The site on the NlpE N-terminal domain-containing protein from Myroides guanonis posed a mixed chemical problem: hydrophobic and aromatic side chains lay among charged ones, beside a strand with backbone groups available for hydrogen bonding. A binder had to cover the greasy parts without stranding the polar ones. Here that binder was a 119-residue nanobody, numbered sequentially rather than by an antibody scheme.

Target sequence: MKYLILFSLITLSIACSQKDLIIQNIEKNIGSKISKEVKKVYIINENSIACIKCFNAFISYVQDKELDKDELLIVNNTGNSVDIDSFKTKKNTYIMHDYDFISEPHLGVMYIKNSKTDSILNITPENIMDFITSNSR

Starting nanobody: QVQLAETGGGLVQPGGARTLSCAASESVSSYQIIGWYRQAPGKPRELVAEIYGRGSIKYGDSLKGRFTISRDNAANTVNLQMNNLAPEDTALYYCNALVRRDLENEQYWGQGTQVTVSS

Computed backbone of the complex, before any changes:
Amino acid sequence: MKYLILFSLITLSIACSQKDLIIQNIEKNIGSKISKEVKKVYIINENSIACIKCFNAFISYVQDKELDKDELLIVNNTGNSVDIDSFKTKKNTYIMHDYDFISEPHLGVMYIKNSKTDSILNITPENIMDFITSNSR
Amino acid sequence: QVQLAETGGGLVQPGGARTLSCAASESVSSYQIIGWYRQAPGKPRELVAEIYGRGSIKYGDSLKGRFTISRDNAANTVNLQMNNLAPEDTALYYCNALVRRDLENEQYWGQGTQVTVSS
Repeated sequence: MKYLILFSLITLSIACSQKDLIIQNIEKNIGSKISKEVKKVYIINENSIACIKCFNAFISYVQDKELDKDELLIVNNTGNSVDIDSFKTKKNTYIMHDYDFISEPHLGVMYIKNSKTDSILNITPENIMDFITSNSR
Repeated sequence: QVQLAETGGGLVQPGGARTLSCAASESVSSYQIIGWYRQAPGKPRELVAEIYGRGSIKYGDSLKGRFTISRDNAANTVNLQMNNLAPEDTALYYCNALVRRDLENEQYWGQGTQVTVSS
């Protein structure tokens, strides 16, 4: 008599692969689920910025922006180079200290489409002014 | 509405120690951030120390490792142990809390407790 014990761990692995790992990592760090309406996640990681003043245009853009309900801001503040007080009462903003990054941009924007990571923009010296000009109007 | 009440201020001699306590009206473990700021006359308010909801701690730059913040969940307080106090530590010390309510962050301040370091 042949009984095949079907080991269905493969179906469980397939179910796990349907989840966006970057979005899961964000939710783990902030301690809550991201709304399905969220389309953009702005990230400012102070640790990754060797010259904070070199990127002031992006930081000021995010700081001054009135975030819509489809936008989220994460500020990982581990020093005193970024004025954290200006971000504390901002809507849709999480202030972190020990954010555990995997593939998120350290300074930039993560774009979400259909509850999945669509694209990631890292702010660089080459693109910072183009980004600001394109998004200020 | 969150209420924060500071205690432990007063006059202290140089080199002395003091513990400040902040009593919170809600569980201190539920705050996104809770901690201490200080403001000396004629200076901007500055961070002393704060605890994040996950337990990590950030200290202000000017403390030289002399201060320790801790959270006491049983007493529902956030305490600041200050050692080797100097005249430059003379300030009004404020408890501050950041609470996430749905999509909003709400910031609350205590009324402050004065610490004065003089011989």

All structures and binding effects below were computed, not measured. Each design was built on the baseline, the best sequence up to that point, and compared with it. Replacements always refer to the binder.

## Design 1

With I33→D/I57→N/R100→F, the binder was predicted to hold the target far less firmly. In the baseline, I33 rested on target I95, I57 grazed target H97, and R100 hydrogen-bonded to target Y94 and the T93 backbone. No reliable pose emerged, although an aspartate beside hydrophobic I95 was a plausible liability.

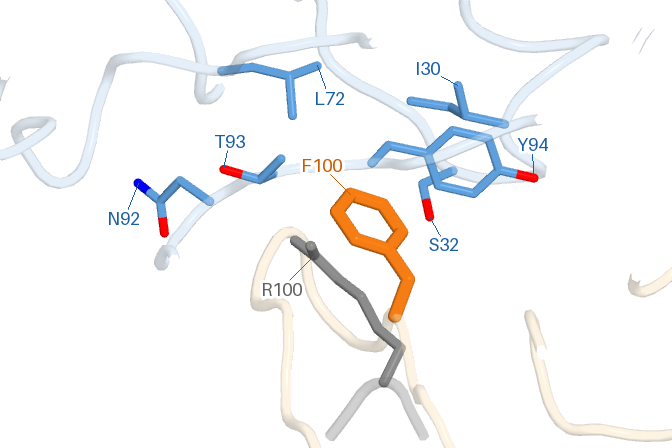
R100→F near target I30, L72, T93 and Y94, with the old side chain gray, the new one orange and target residues blue. In every panel, a dashed line is a polar contact in that particular model; a bond that most other predictions lack is treated as absent in the text.

## Design 2

Given Y52→R/L103→G/Q107→E, the predicted hold loosened greatly. Binder Y52 had lain across target I95, M96 and H97, while L103 paired backbones with target N92. The variant could not be placed convincingly; losing the ring and making CDR3 more flexible may both have contributed.

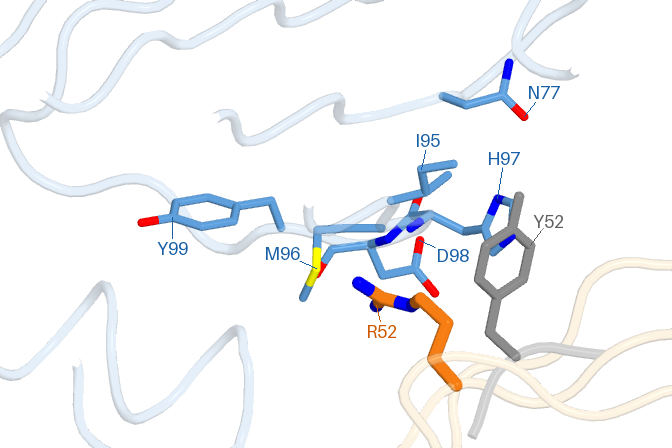
Y52→R beside target I95, M96 and H97.

## Design 3

The computed verdict on R100→Y/E104→P/N105→D was strongly detrimental, with no trustworthy pose. Proline could not keep E104's salt bridge to target K91. Binder N105 had hydrogen-bonded to the target backbone at K88 and T93, and aspartate lacks its side-chain donor.

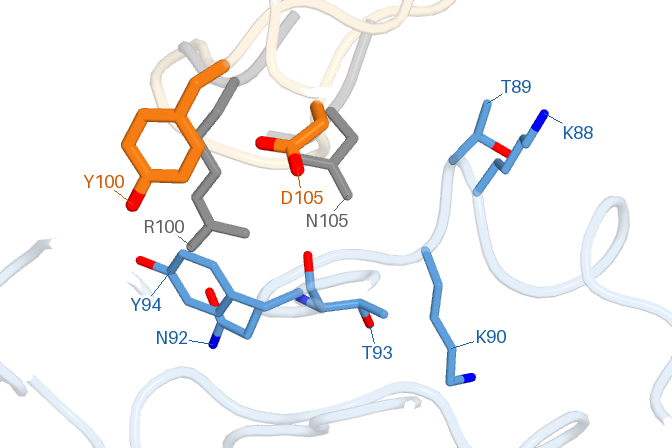
N105→D and R100→Y laid onto the earlier pose, near target K88, T93 and Y94.

## Design 4

With R54→N/R100→P/E104→S, the modelled grip was weaker. N54 traded hydrogen bonds with target N29 for one to the H97 backbone. P100 made no lasting contact where arginine had engaged target T93 and Y94, and S104 gave up the K91 salt bridge. New contacts from binder Q32 apparently did not compensate.

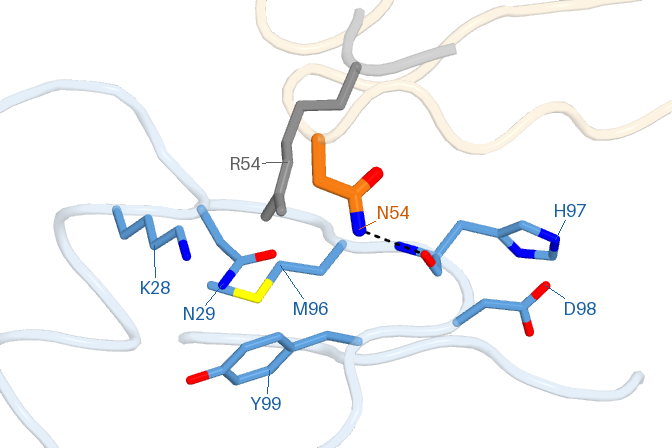
R54→N near target N29 and H97.

## Design 5

Once I33→M/N96→W/Q107→M were present, the expected hold fell sharply. Binder I33 had covered target I95, while N96 and Q107 only brushed target K88. Tryptophan may have crowded that lysine, but without a dependable pose this remained a guess.

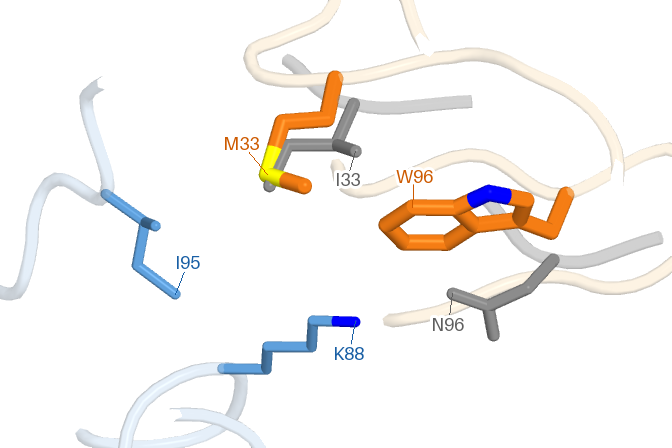
I33→M and N96→W near target K88 and I95.

## Design 6

S30→N/I34→V/Q107→H came out as detrimental in the prediction. Binder positions 30 and 34 had no steady target contact before or after, and H107 skimmed target K88 much as glutamine had. The contacts did not explain the loss.

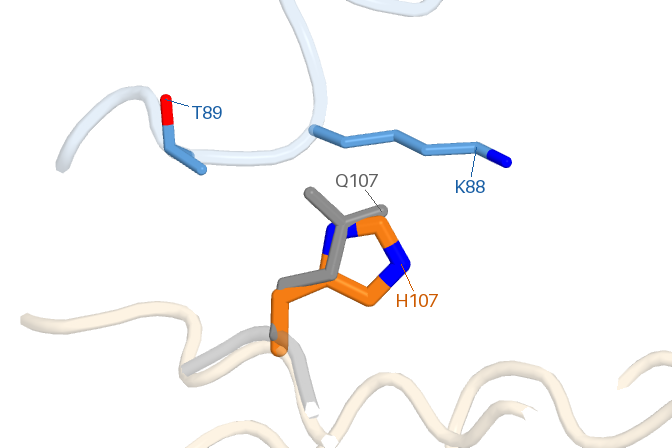
Q107→H beside target K88 and T89.

## Design 7

With K58→R/R100→F/E104→R, the binder was predicted to hold far more firmly, and this became the baseline. K58 had hydrogen-bonded to target N77 and G79. R58 instead formed a salt bridge with target D85 and lay against I84 and H97, though close to positive K88.

F100 exchanged arginine's hydrogen bonds for packing against target I30, L72, T93 and Y94, a largely hydrophobic patch suited to a ring. R104 turned the salt bridge with target K91 into a like-charge approach, so the other changes probably supplied the gain. The same F100 had appeared in design 1, a reminder that a replacement's companions matter.

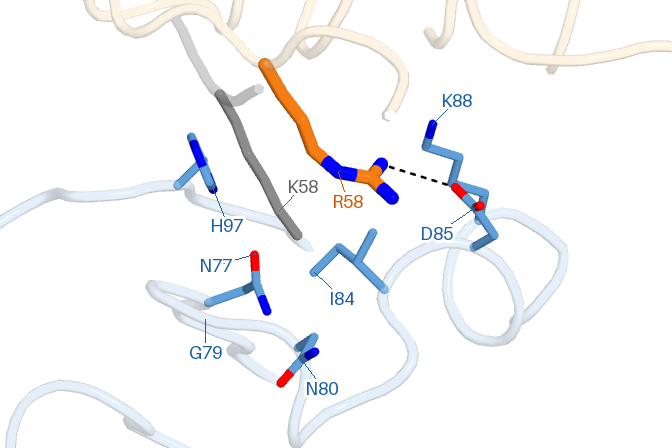
K58→R among target N77, G79, I84, D85, K88 and H97.

## Design 8

Given Y52→W/G53→H/R58→D, the modelled hold loosened considerably. W52 kept tyrosine's contacts and added target I84, while H53 made no steady contact. D58 lost the salt bridge to target D85 and scarcely reached H97. A short acid where arginine had paired with an acid was the likeliest cause.

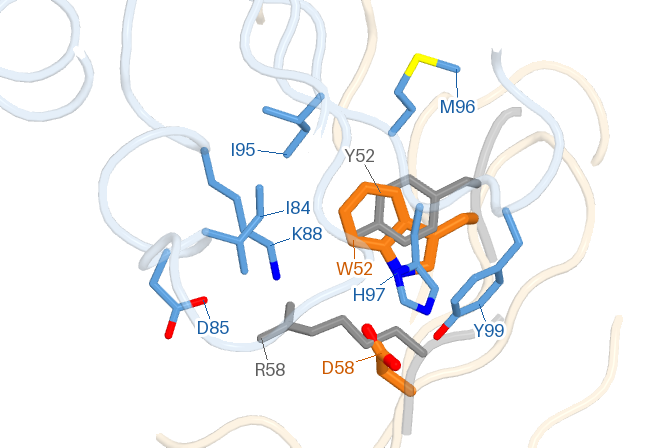
Y52→W and R58→D near target I84, D85, I95 and H97.

## Design 9

The predicted verdict on S56→E/F100→S/L103→F was detrimental. E56 lost serine's hydrogen bond to the target H97 backbone, and S100 left the hydrophobic patch, only grazing T93. F103 spread over target I30, K33, I34 and L72, but covering part of the patch from another position seemingly could not offset those losses.

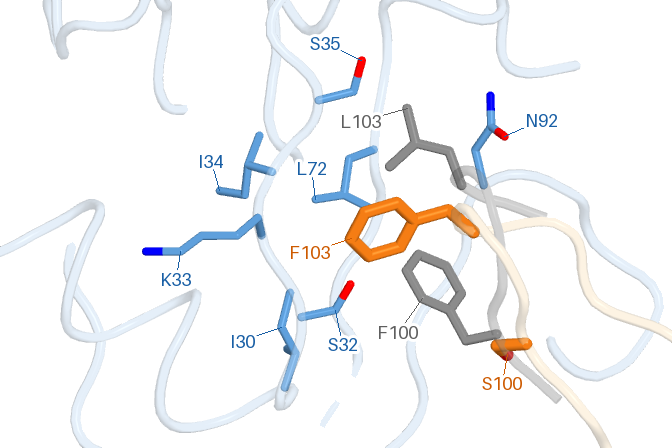
L103→F and F100→S near target I30, K33, I34 and L72.

## Design 10

With Y52→M/F100→Q/N105→Q, the computed grip was much weaker and no credible pose remained. The binder gave up the rings that had covered target I95 to H97 and the patch around L72. It also lengthened the amide that had bonded to the target backbone at K90 and T93.

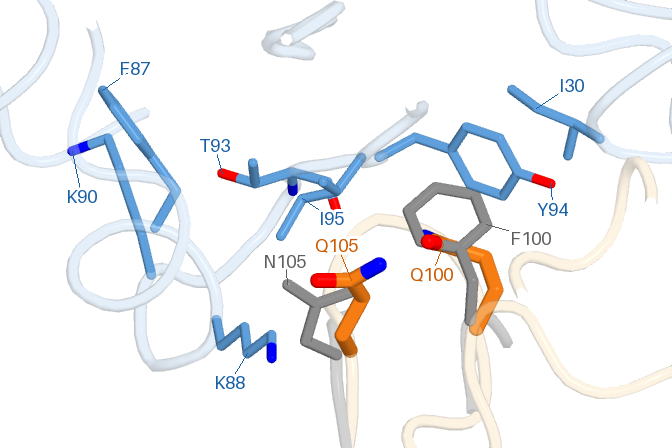
N105→Q and F100→Q laid onto the earlier pose, near target I30, K90, T93 and Y94.

## Design 11

Once I33→S/G53→F/F100→W were present, the predicted hold tightened, and all three were carried forward. W100 still packed against target L72, T93 and Y94, and added hydrogen bonds to S32 and the I30 backbone. An indole offers both a broad face and an NH donor, which may suit a greasy patch with a polar rim.

S33 gave up isoleucine's contact with target I95, and F53 only brushed Y94. Elsewhere, binder Y37 gained a hydrogen bond to target D85, while L103 lost its backbone pairing with N92. No single replacement could be credited.

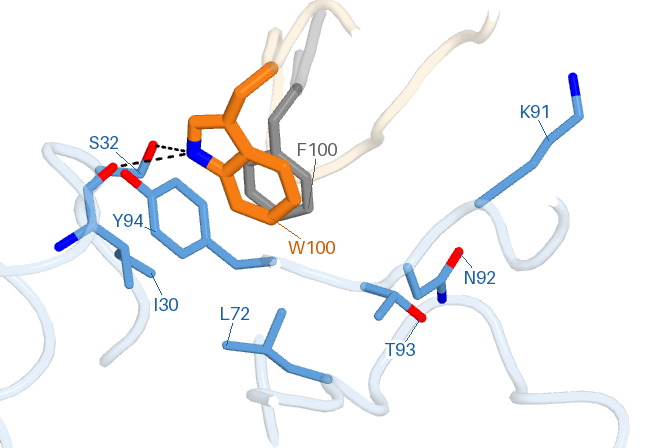
F100→W among target I30, S32, L72, T93 and Y94.

## Design 12

Y52→R/W100→Y/N105→S was computed to be strongly detrimental, leaving no reliable pose. Position 100 stayed aromatic, but the ring on target I95 and H97 was gone. Serine was also probably too short to reproduce N105's bonds to the target backbone at K90 and T93.

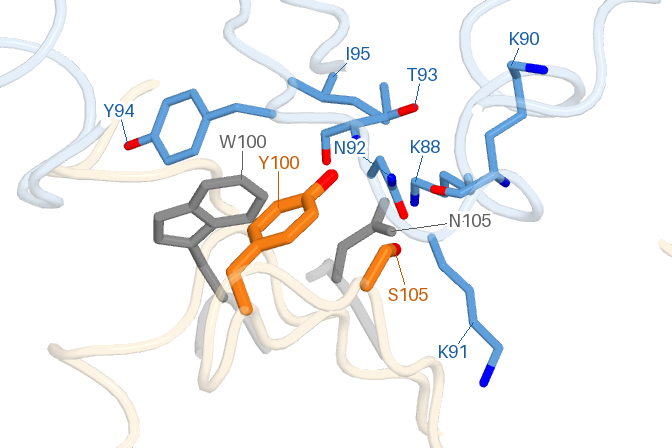
W100→Y and N105→S laid onto the earlier pose, near target K90, K91, T93 and Y94.

## Design 13

With S33→D/R54→Y/R58→T, the binder was expected to hold far less firmly and could not be placed with confidence. S33 had barely met target K88, and R54 had touched N29 and Y99. Threonine could not supply R58's salt bridge to target D85, a plausible part of the loss.

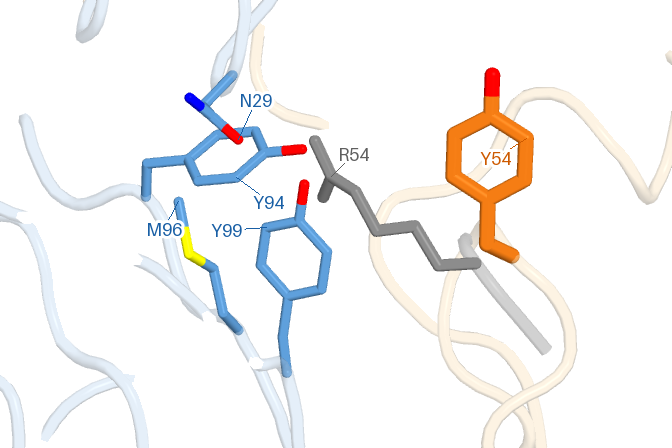
R54→Y laid onto the earlier pose, near target N29, M96 and Y99.

## Design 14

Given R54→W/W100→I/R104→Q, the predicted hold loosened sharply, without a convincing pose. The replaced arginines had hydrogen-bonded to target N29 and N92, respectively. Isoleucine kept position 100 hydrophobic but lacked both the flat face and the donor of tryptophan.

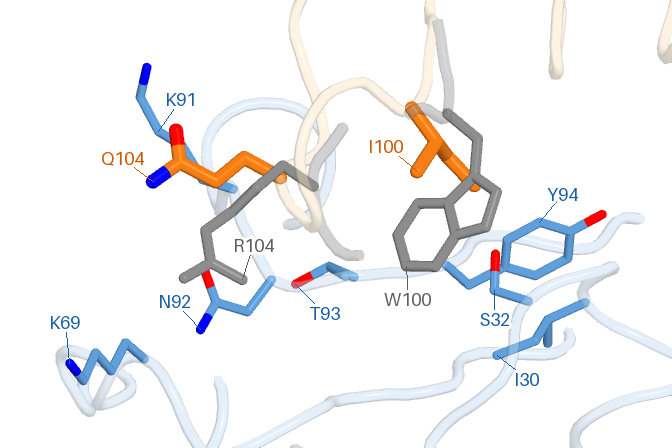
W100→I and R104→Q laid onto the earlier pose, near target I30, K91, N92 and Y94.

## Design 15

The modelled verdict on S56→R/W100→M/L103→D was strongly detrimental, and no pose was dependable. Small S56 had sat against target H97, where arginine may have been too bulky. Methionine removed the ring from the L72 patch, and aspartate put an acid where L103 had touched target E37.

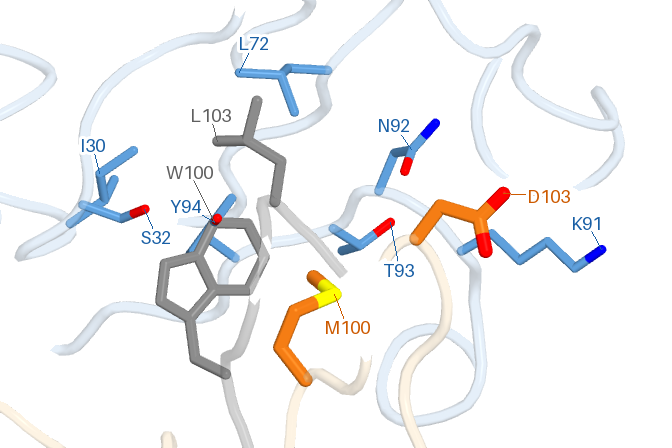
W100→M and L103→D near target I30, L72, N92 and Y94.

## Design 16

With Y52→F/R54→Y/W100→V, the predicted grip was far weaker. F52 still covered target I95 and H97, and Y54 swapped the bond to N29 for one to the H97 backbone. V100 kept only target Y94, losing L72, T93 and tryptophan's hydrogen bonds, which made it the leading suspect.

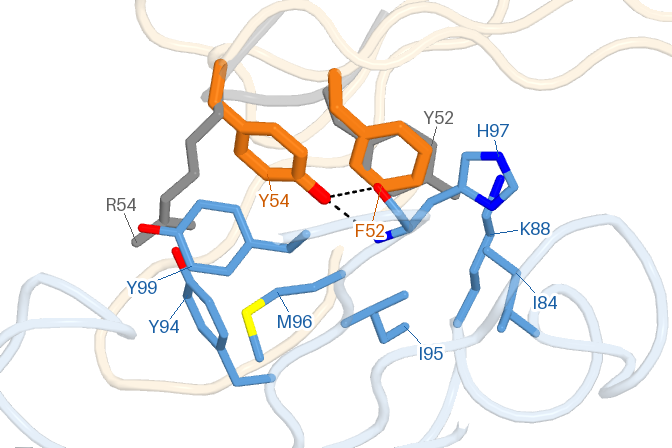
R54→Y and Y52→F near target I95, M96, H97 and Y99.

## Design 17

Once Y31→F/R54→P/W100→F were present, the predicted hold stayed about the same, so the baseline was kept. Binder position 31 remained out of contact. P54 lost the bond to target N29 but still met Y99, and F100 packed against I30, L72, T93 and Y94. This suggested that ring packing mattered more than the hydrogen bonds from either position.

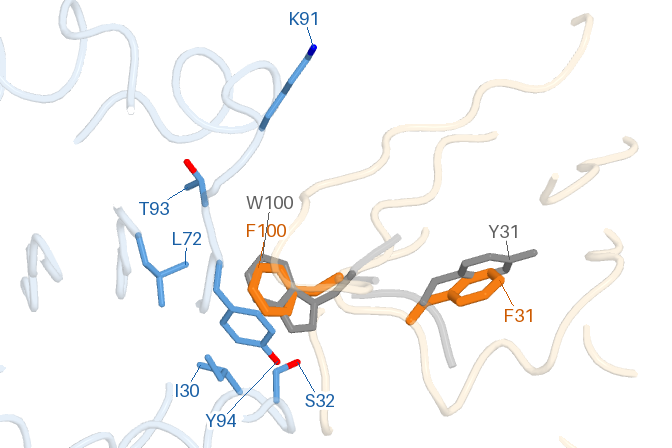
W100→F and Y31→F, with target I30, L72, T93 and Y94.

## Design 18

R54→G/W100→F/R104→P was predicted to be strongly detrimental. F100 still covered the patch, but G54 hardly reached target Y99, and P104 lost arginine's packing on K91 and hydrogen bond to N92. Neighbouring binder residues L103 and N105 also lost packing. Since F100 had just been tolerated, the glycine or a proline-distorted CDR3 was more likely responsible.

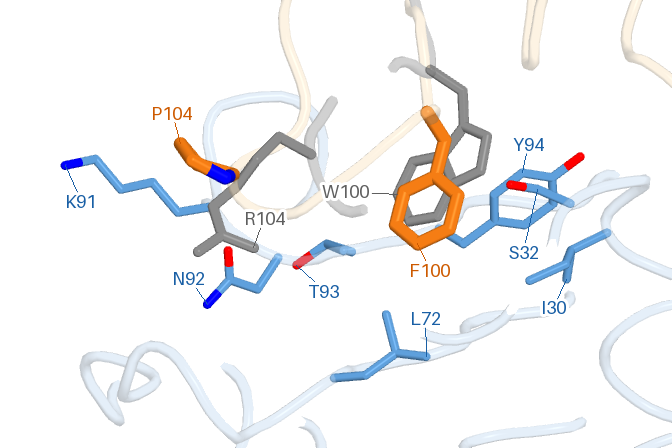
W100→F and R104→P near target L72, K91, N92 and Y94.

## What the target wanted

Design 11 was the best overall, with a confidently modelled interface and a far stronger predicted hold than the start. It carried I33→S/G53→F/K58→R/R100→W/E104→R.

Final nanobody: QVQLAETGGGLVQPGGARTLSCAASESVSSYQSIGWYRQAPGKPRELVAEIYFRGSIRYGDSLKGRFTISRDNAANTVNLQMNNLAPEDTALYYCNALVWRDLRNEQYWGQGTQVTVSS

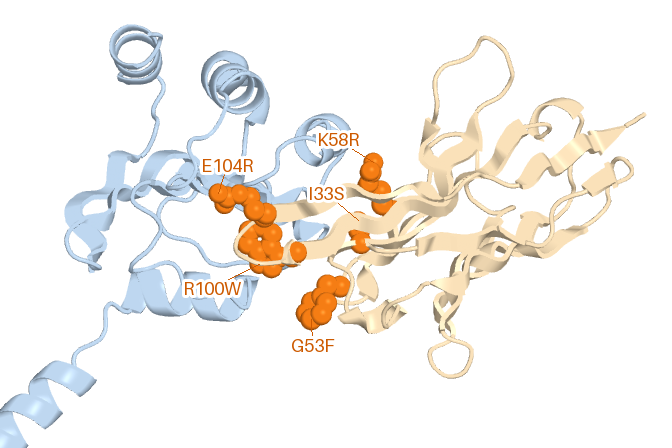
The whole final complex, with the target pale blue, the binder pale orange and side chains that differ from the start as orange spheres.

Because replacements always came in groups, preferences at single positions remained inferences. The predictions favored tryptophan or phenylalanine at binder position 100, against target L72, T93 and Y94, and arginine at 58, paired with target D85. They also favored keeping binder Y52 on target I95 and H97, small S56 beside H97, and N105 on the target backbone from K90 to T93. Binder Q32 bonded to the target I95 backbone and Y37 and E50 engaged target K88, though none of these was varied.

Binder position 54 looked more forgiving, accepting proline as well as arginine. The predictions argued against small or aliphatic side chains at 100, losing the ring at 52, losing the positive charge at 58, proline at 104 and replacing N105.